Substitutions in a nanobody against a nitrite transporter

The target is a nitrite transporter from Stenotrophomonas.

Target sequence: MNIDLEKYLDVVWVSGGRQFPELDCYGVVNEVRRDLGLDPWDEYPGATRADLAELAEEAALQHAGSDLVEGAVAFCYQGSVVTHVAVLVEVEGRMCALECNDGRNVTVLPVARFECRFNRVEYYA

Starting nanobody, numbered sequentially like the target: QLQLVESGGGLVQAGGSMRLSCAASRNIDYDLMGWHRQAPGKQRELVAKILLDVTRYADSVKGRFTISRDNTKNTVYLQMNSLKVEDTAVYYCAAYDAEYQGDYWGQGTQVTVSS

Predicted complex (target, then binder):
Amino acid sequence: MNIDLEKYLDVVWVSGGRQFPELDCYGVVNEVRRDLGLDPWDEYPGATRADLAELAEEAALQHAGSDLVEGAVAFCYQGSVVTHVAVLVEVEGRMCALECNDGRNVTVLPVARFECRFNRVEYYA
Amino acid sequence: QLQLVESGGGLVQAGGSMRLSCAASRNIDYDLMGWHRQAPGKQRELVAKILLDVTRYADSVKGRFTISRDNTKNTVYLQMNSLKVEDTAVYYCAAYDAEYQGDYWGQGTQVTVSS
Repeated sequence: MNIDLEKYLDVVWVSGGRQFPELDCYGVVNEVRRDLGLDPWDEYPGATRADLAELAEEAALQHAGSDLVEGAVAFCYQGSVVTHVAVLVEVEGRMCALECNDGRNVTVLPVARFECRFNRVEYYA
Repeated sequence: QLQLVESGGGLVQAGGSMRLSCAASRNIDYDLMGWHRQAPGKQRELVAKILLDVTRYADSVKGRFTISRDNTKNTVYLQMNSLKVEDTAVYYCAAYDAEYQGDYWGQGTQVTVSS
């Protein structure tokens, strides 16, 4: 495990949250990227879950499509609608998606299992 | 659907030890799992939770209780040491569904600590 997963059990989900422990789904992505020593993406102050489509479009313009590597950002689609964002972390040699949603604890799922929940997942780094 | 079955509860003397088990009906390697307890007349409270090998404990049990799991048996454990009368409660195993279908709870197992 290349991040301190124990830290993420303390996340408090707050819409638009960008500062640990108060983070939203996108705030968690950047917090993980910082803990991995990667360049964080733009914070998008004021953006919330309602803005996921715009965030996905900006990601496609500003970042390269990515293989399944640690720190890659996942945008998750049901049909044409972006419904989730997550970040990849390696757990015991297996690539997993880490995410946090409103009213939920942080979750970690192997990518193959995670991807089954969606029509399409696009990865950027 | 995920089913959880607790076992291992019973009567124990104060200062004693007891281990609870929670058997899951499917693989739980990546699920956030927890133990809660409910004493008579009180609300259910978190005791411990585990995600992968990462653990968290309520302050009242820290240093005395240990949550762990055995992935080969799809089982989560709660080792309870230095038990006190105030640890008397029904203990429930929980899985917090990562696929957003809802939380799952076991039936509970009674732990009674006598002086």

All structures and binding changes here are computed predictions, unconfirmed by measurement.

Q: In the first step, is K49Y predicted to weaken or strengthen binding?

A: To weaken it greatly, so the starting design remains the incumbent, the best so far. In CDR2, K49 only grazes target L9 and N105. Tyrosine may be too bulky here, but the variant has no reliable modelled pose to confirm this.

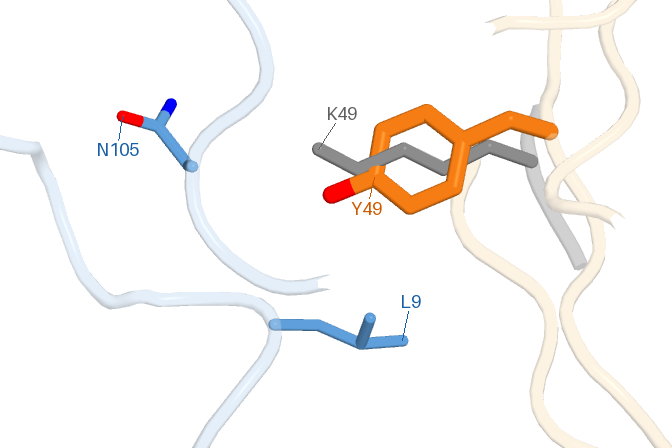
K49Y beside target L9 and N105, with the old side chain gray, the new one orange and target residues blue. Dashes in these pictures mark polar contacts in a single prediction; the text goes by what most predictions agree on, which may be fewer bonds.

Q: How does G102K affect the modelled bound state?

A: It is stabilised, and G102K is carried forward. This CDR3 glycine has no steady contact, whereas lysine brushes target R104. Binder Q101 gains a hydrogen bond to target N101 and binder Y100 leaves target R117, so the benefit may be indirect.

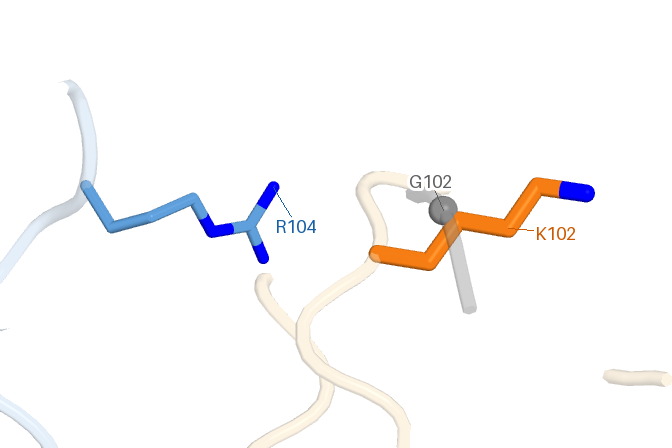
G102K beside target R104.

Q: Is K102Q predicted to bind more strongly than the incumbent, or more weakly?

A: Neither; it is about equivalent, and lysine stays. Glutamine skims target R104 just as lysine does, suggesting that positive charge is unnecessary here.

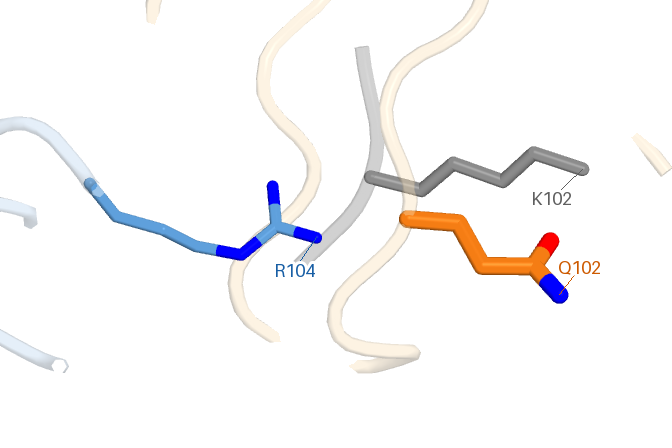
K102Q beside target R104.

Q: How is Q101N expected to fare against the incumbent?

A: About equally, and it is not adopted. In CDR3, glutamine hydrogen-bonds to target N101 and T107. The shorter asparagine loses the T107 bond but keeps the other and rests against target N101 and R104, which may compensate.

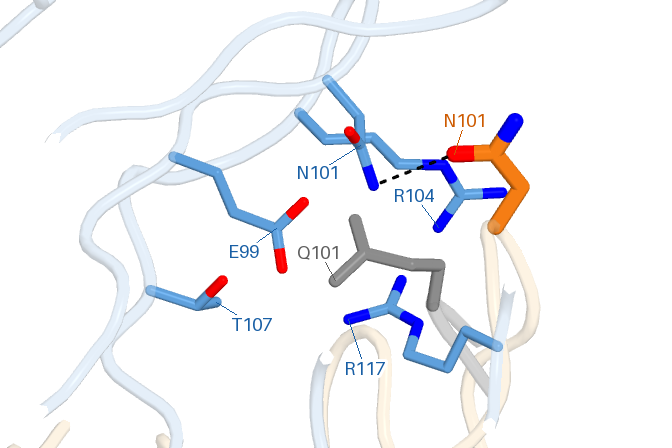
Q101N near target N101, R104 and T107.

Q: What is the computed binding consequence of Q101H?

A: Essentially unaltered binding, so glutamine stays. Histidine also hydrogen-bonds to target N101, but loses the bond to target T107 and a backbone bond to target R104. This position appears to accept several polar side chains.

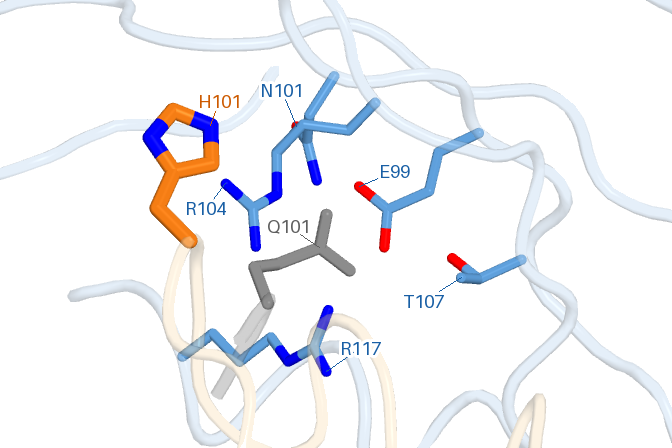
Q101H near target N101, R104 and T107.

Q: In the prediction, does Y96R help, hurt or prove neutral?

A: It is neutral, and tyrosine stays. In CDR3, Y96 lightly contacts target R104 and N105. Arginine lies against R104 and hydrogen-bonds to its backbone, but bringing two positive charges together may cancel that gain.

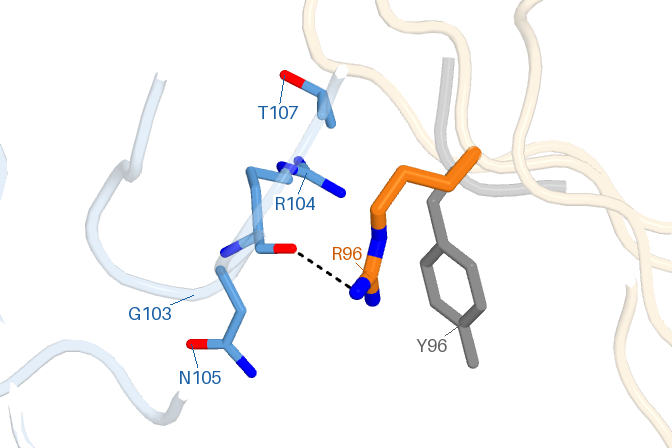
Y96R near target R104, N105 and T107.

Q: Does L52F weaken or strengthen predicted binding?

A: It weakens it, so leucine stays. In CDR2, L52 sits against target V91, and phenylalanine additionally reaches target L5 and V108. However, binder L32 leaves target N105 and binder Q101 loses its bond to target N101, so the larger ring may shift the fit.

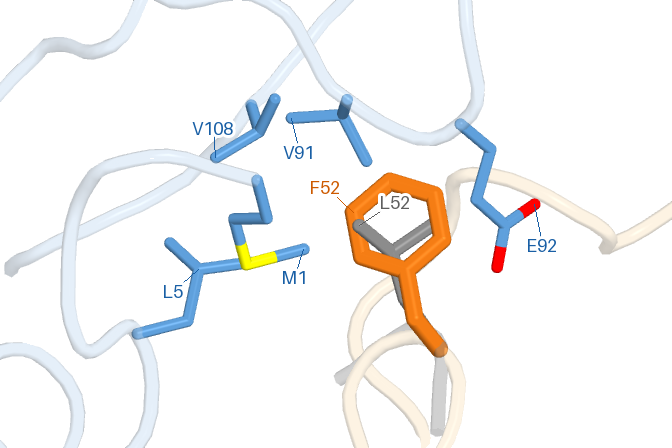
L52F among target L5, V91 and V108.

Q: What does Y30K do to the modelled bound state?

A: It strongly destabilises it, and the substitution is dropped. Both side chains at this CDR1 position lie against target P110, but lysine puts a positive charge near target R94. Repulsion and loss of the aromatic surface probably both contribute.

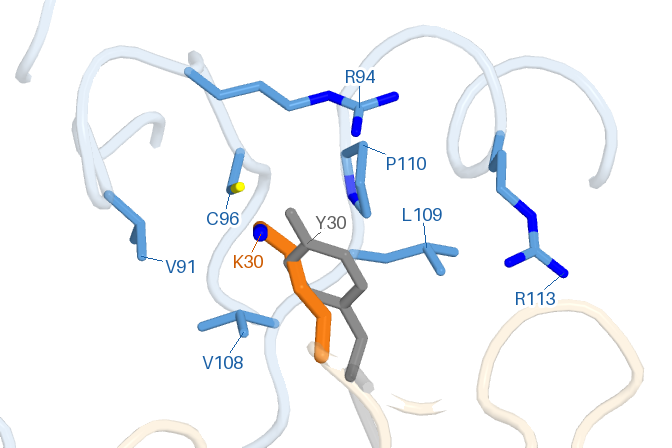
Y30K near target R94, C96 and P110.

Q: Is K102R expected to be a stronger or weaker binder than the incumbent?

A: Neither, so lysine remains. Arginine also makes only glancing contact with target R104. Lysine, glutamine and arginine seem interchangeable here, and their contacts do not explain the advantage over glycine.

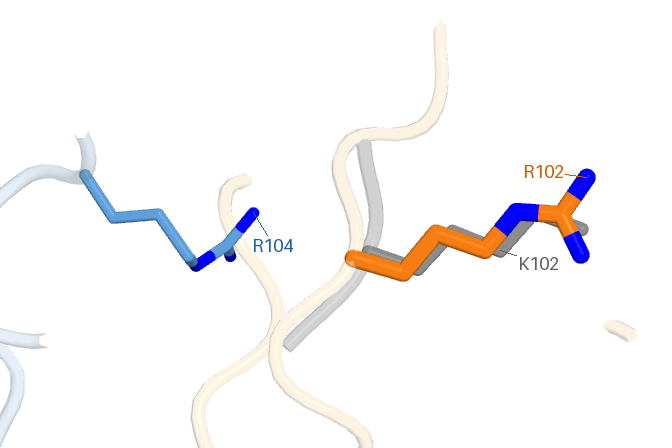
K102R beside target R104.

Q: How does Y30F fare in the prediction, compared with the incumbent?

A: Far better, making Y30F/G102K the incumbent. Tyrosine rests on target P110, while phenylalanine also contacts target R94, C96 and L109. Removing the hydroxyl plausibly lets the ring settle into this largely nonpolar patch. Binder Y96 also gains packing against target R104 and T107. The bond from binder Q101 to target N101 disappears, so it seems dispensable.

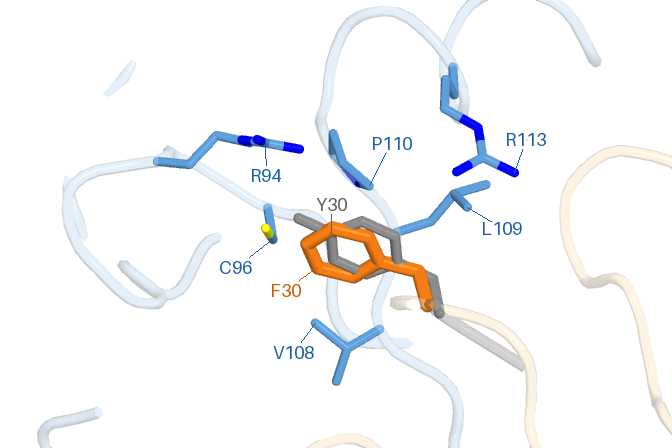
Y30F among target R94, C96, L109 and P110.

Q: What is the predicted binding consequence of D103T?

A: Reduced binding, so aspartate stays. In CDR3, D103 forms a salt bridge with target R104, whereas neutral threonine offers only a hydrogen bond. Losing the charge pair is the likely cost, alongside lost contacts with target L5 and N105.

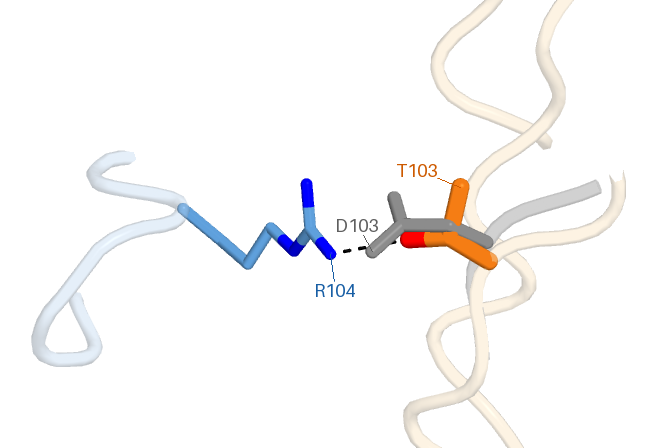
D103T beside target R104.

Q: Is D97Y computed to help, hurt or be neutral?

A: It hurts greatly and is discarded. In CDR3, D97 scarcely reaches target R113. Tyrosine hydrogen-bonds to target N101 and R117 and presses on target R104 and T107. Binder Y96 loses its packing on those last two, and binder F30 leaves target L109, suggesting that the new ring displaces more useful contacts.

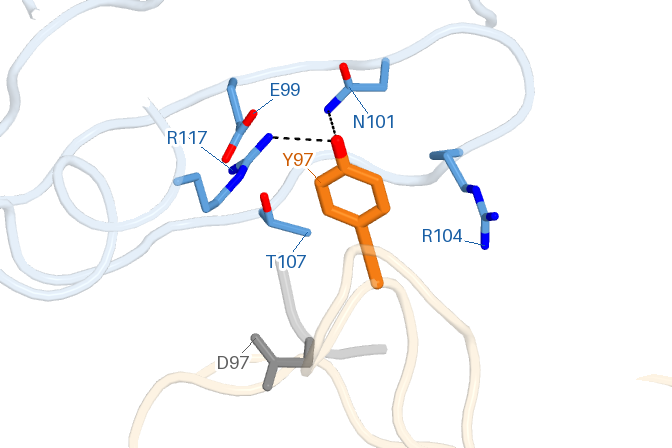
D97Y near target N101, R104, T107 and R117, with the old binder laid onto the new pose.

Q: Is E99Q expected to weaken or strengthen binding?

A: Neither; it holds steady, and glutamate stays. This CDR3 residue trades its salt bridge with target R113 for a hydrogen bond while keeping its packing. Binder D97 picks up a salt bridge to the same arginine, perhaps covering the loss.

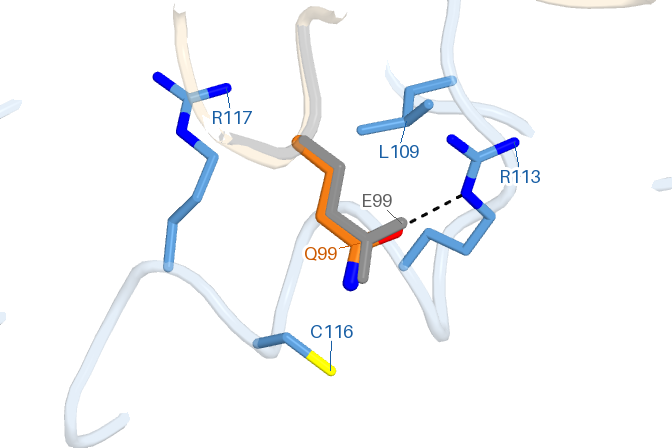
E99Q near target R113 and R117.

Q: How would you characterise the impact of V54A on the modelled bound state?

A: It is stabilised, and V54A joins the incumbent. Both side chains contact target L5, E6 and L9 on a helix. With alanine, binder K49 gains a hydrogen bond to the backbone of target L9, binder T55 a backbone bond to target E6, and binder L51 contact with target T107. The smaller residue may let CDR2 sit closer.

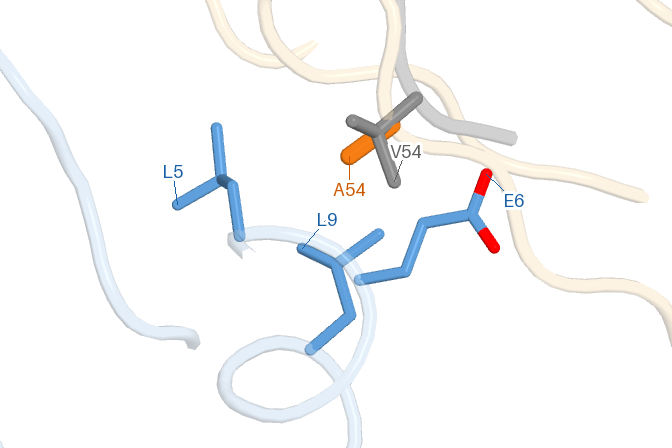
V54A against target L5, E6 and L9.

Q: Which better describes D53K in the prediction, a stronger binder or a weaker one?

A: Neither; it roughly matches the incumbent and is not kept. In CDR2, aspartate grazes target E6, while lysine forms a salt bridge with target E92. The contacts do not explain why this brings no gain.

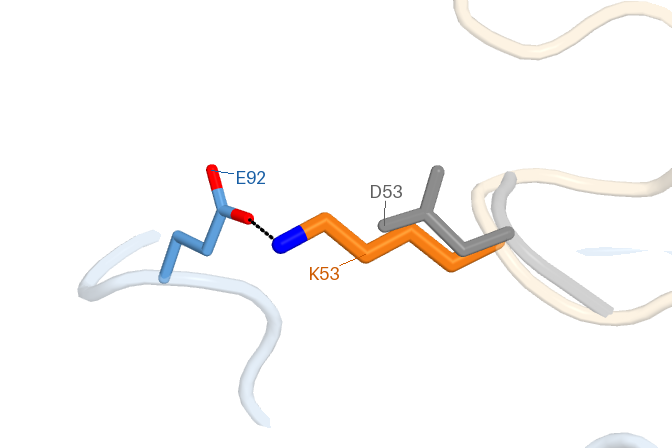
D53K beside target E92.

Q: How is D31T predicted to fare against the incumbent?

A: About equally, so aspartate stays. In CDR1, D31 forms a salt bridge with target R113 in the starting design but hardly reaches it in the incumbent. Threonine has no stable contact, and there is apparently little to lose.

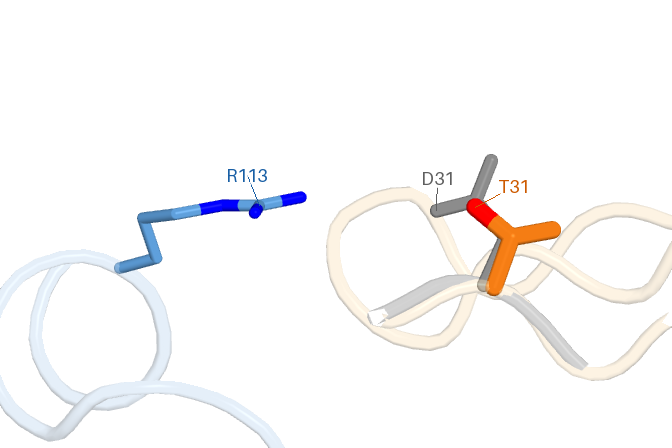
D31T near target R113.

Q: How would you summarise the computed effect of D31L on binding?

A: Binding is essentially unaltered, and the incumbent stands. Leucine likewise gives up the faint contact with target R113 and finds no lasting partner, suggesting a tolerant position.

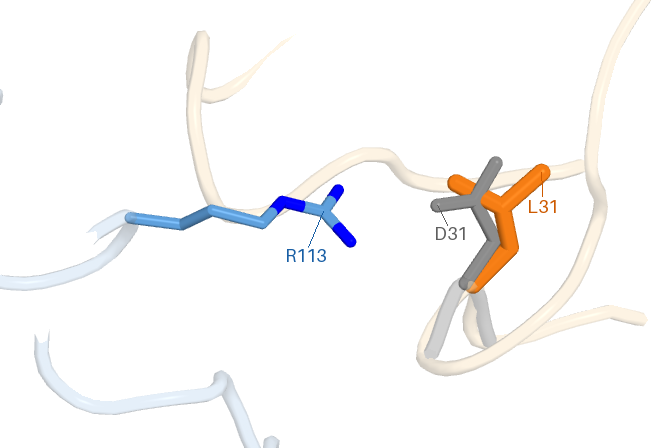
D31L near target R113.

The best design is Y30F/V54A/G102K, predicted to bind far better than the start, with a confidently modelled interface.

Final sequence: QLQLVESGGGLVQAGGSMRLSCAASRNIDFDLMGWHRQAPGKQRELVAKILLDATRYADSVKGRFTISRDNTKNTVYLQMNSLKVEDTAVYYCAAYDAEYQKDYWGQGTQVTVSS

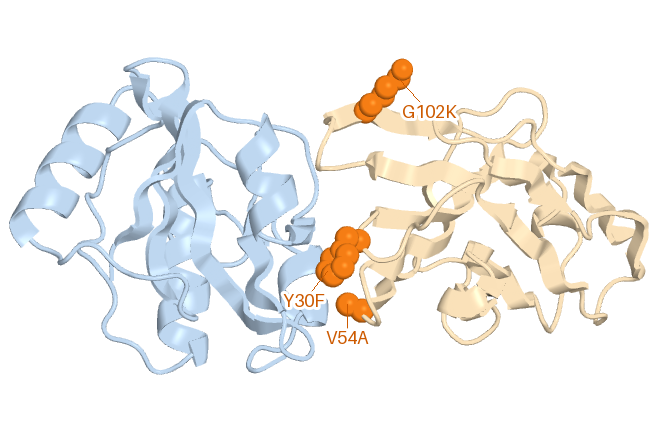
The final complex, with the target pale blue, the binder pale orange and the Y30F/V54A/G102K side chains as orange spheres.

Against this target, the predictions favor a nonpolar aromatic ring at binder position 30, lying on target C96, V108, L109 and P110. They favor small alanine at binder position 54 against the target helix, and leucine over phenylalanine at 52. Nearby, binder L51 covers target L5 and L9, and binder R56 forms salt bridges with target E6 and D10, though neither is tested by substitution. In CDR3, they favor an acidic residue at 103 to pair with target R104, and a long polar residue over glycine at 102.

Binder positions 31, 53, 96, 99 and 101 tolerate the substitutions tried. The predictions disfavor tyrosine at 49 or 97, lysine at 30 and loss of the charge at 103. Extra contacts from a larger side chain are no assurance of better predicted binding, especially when its neighbours lose theirs.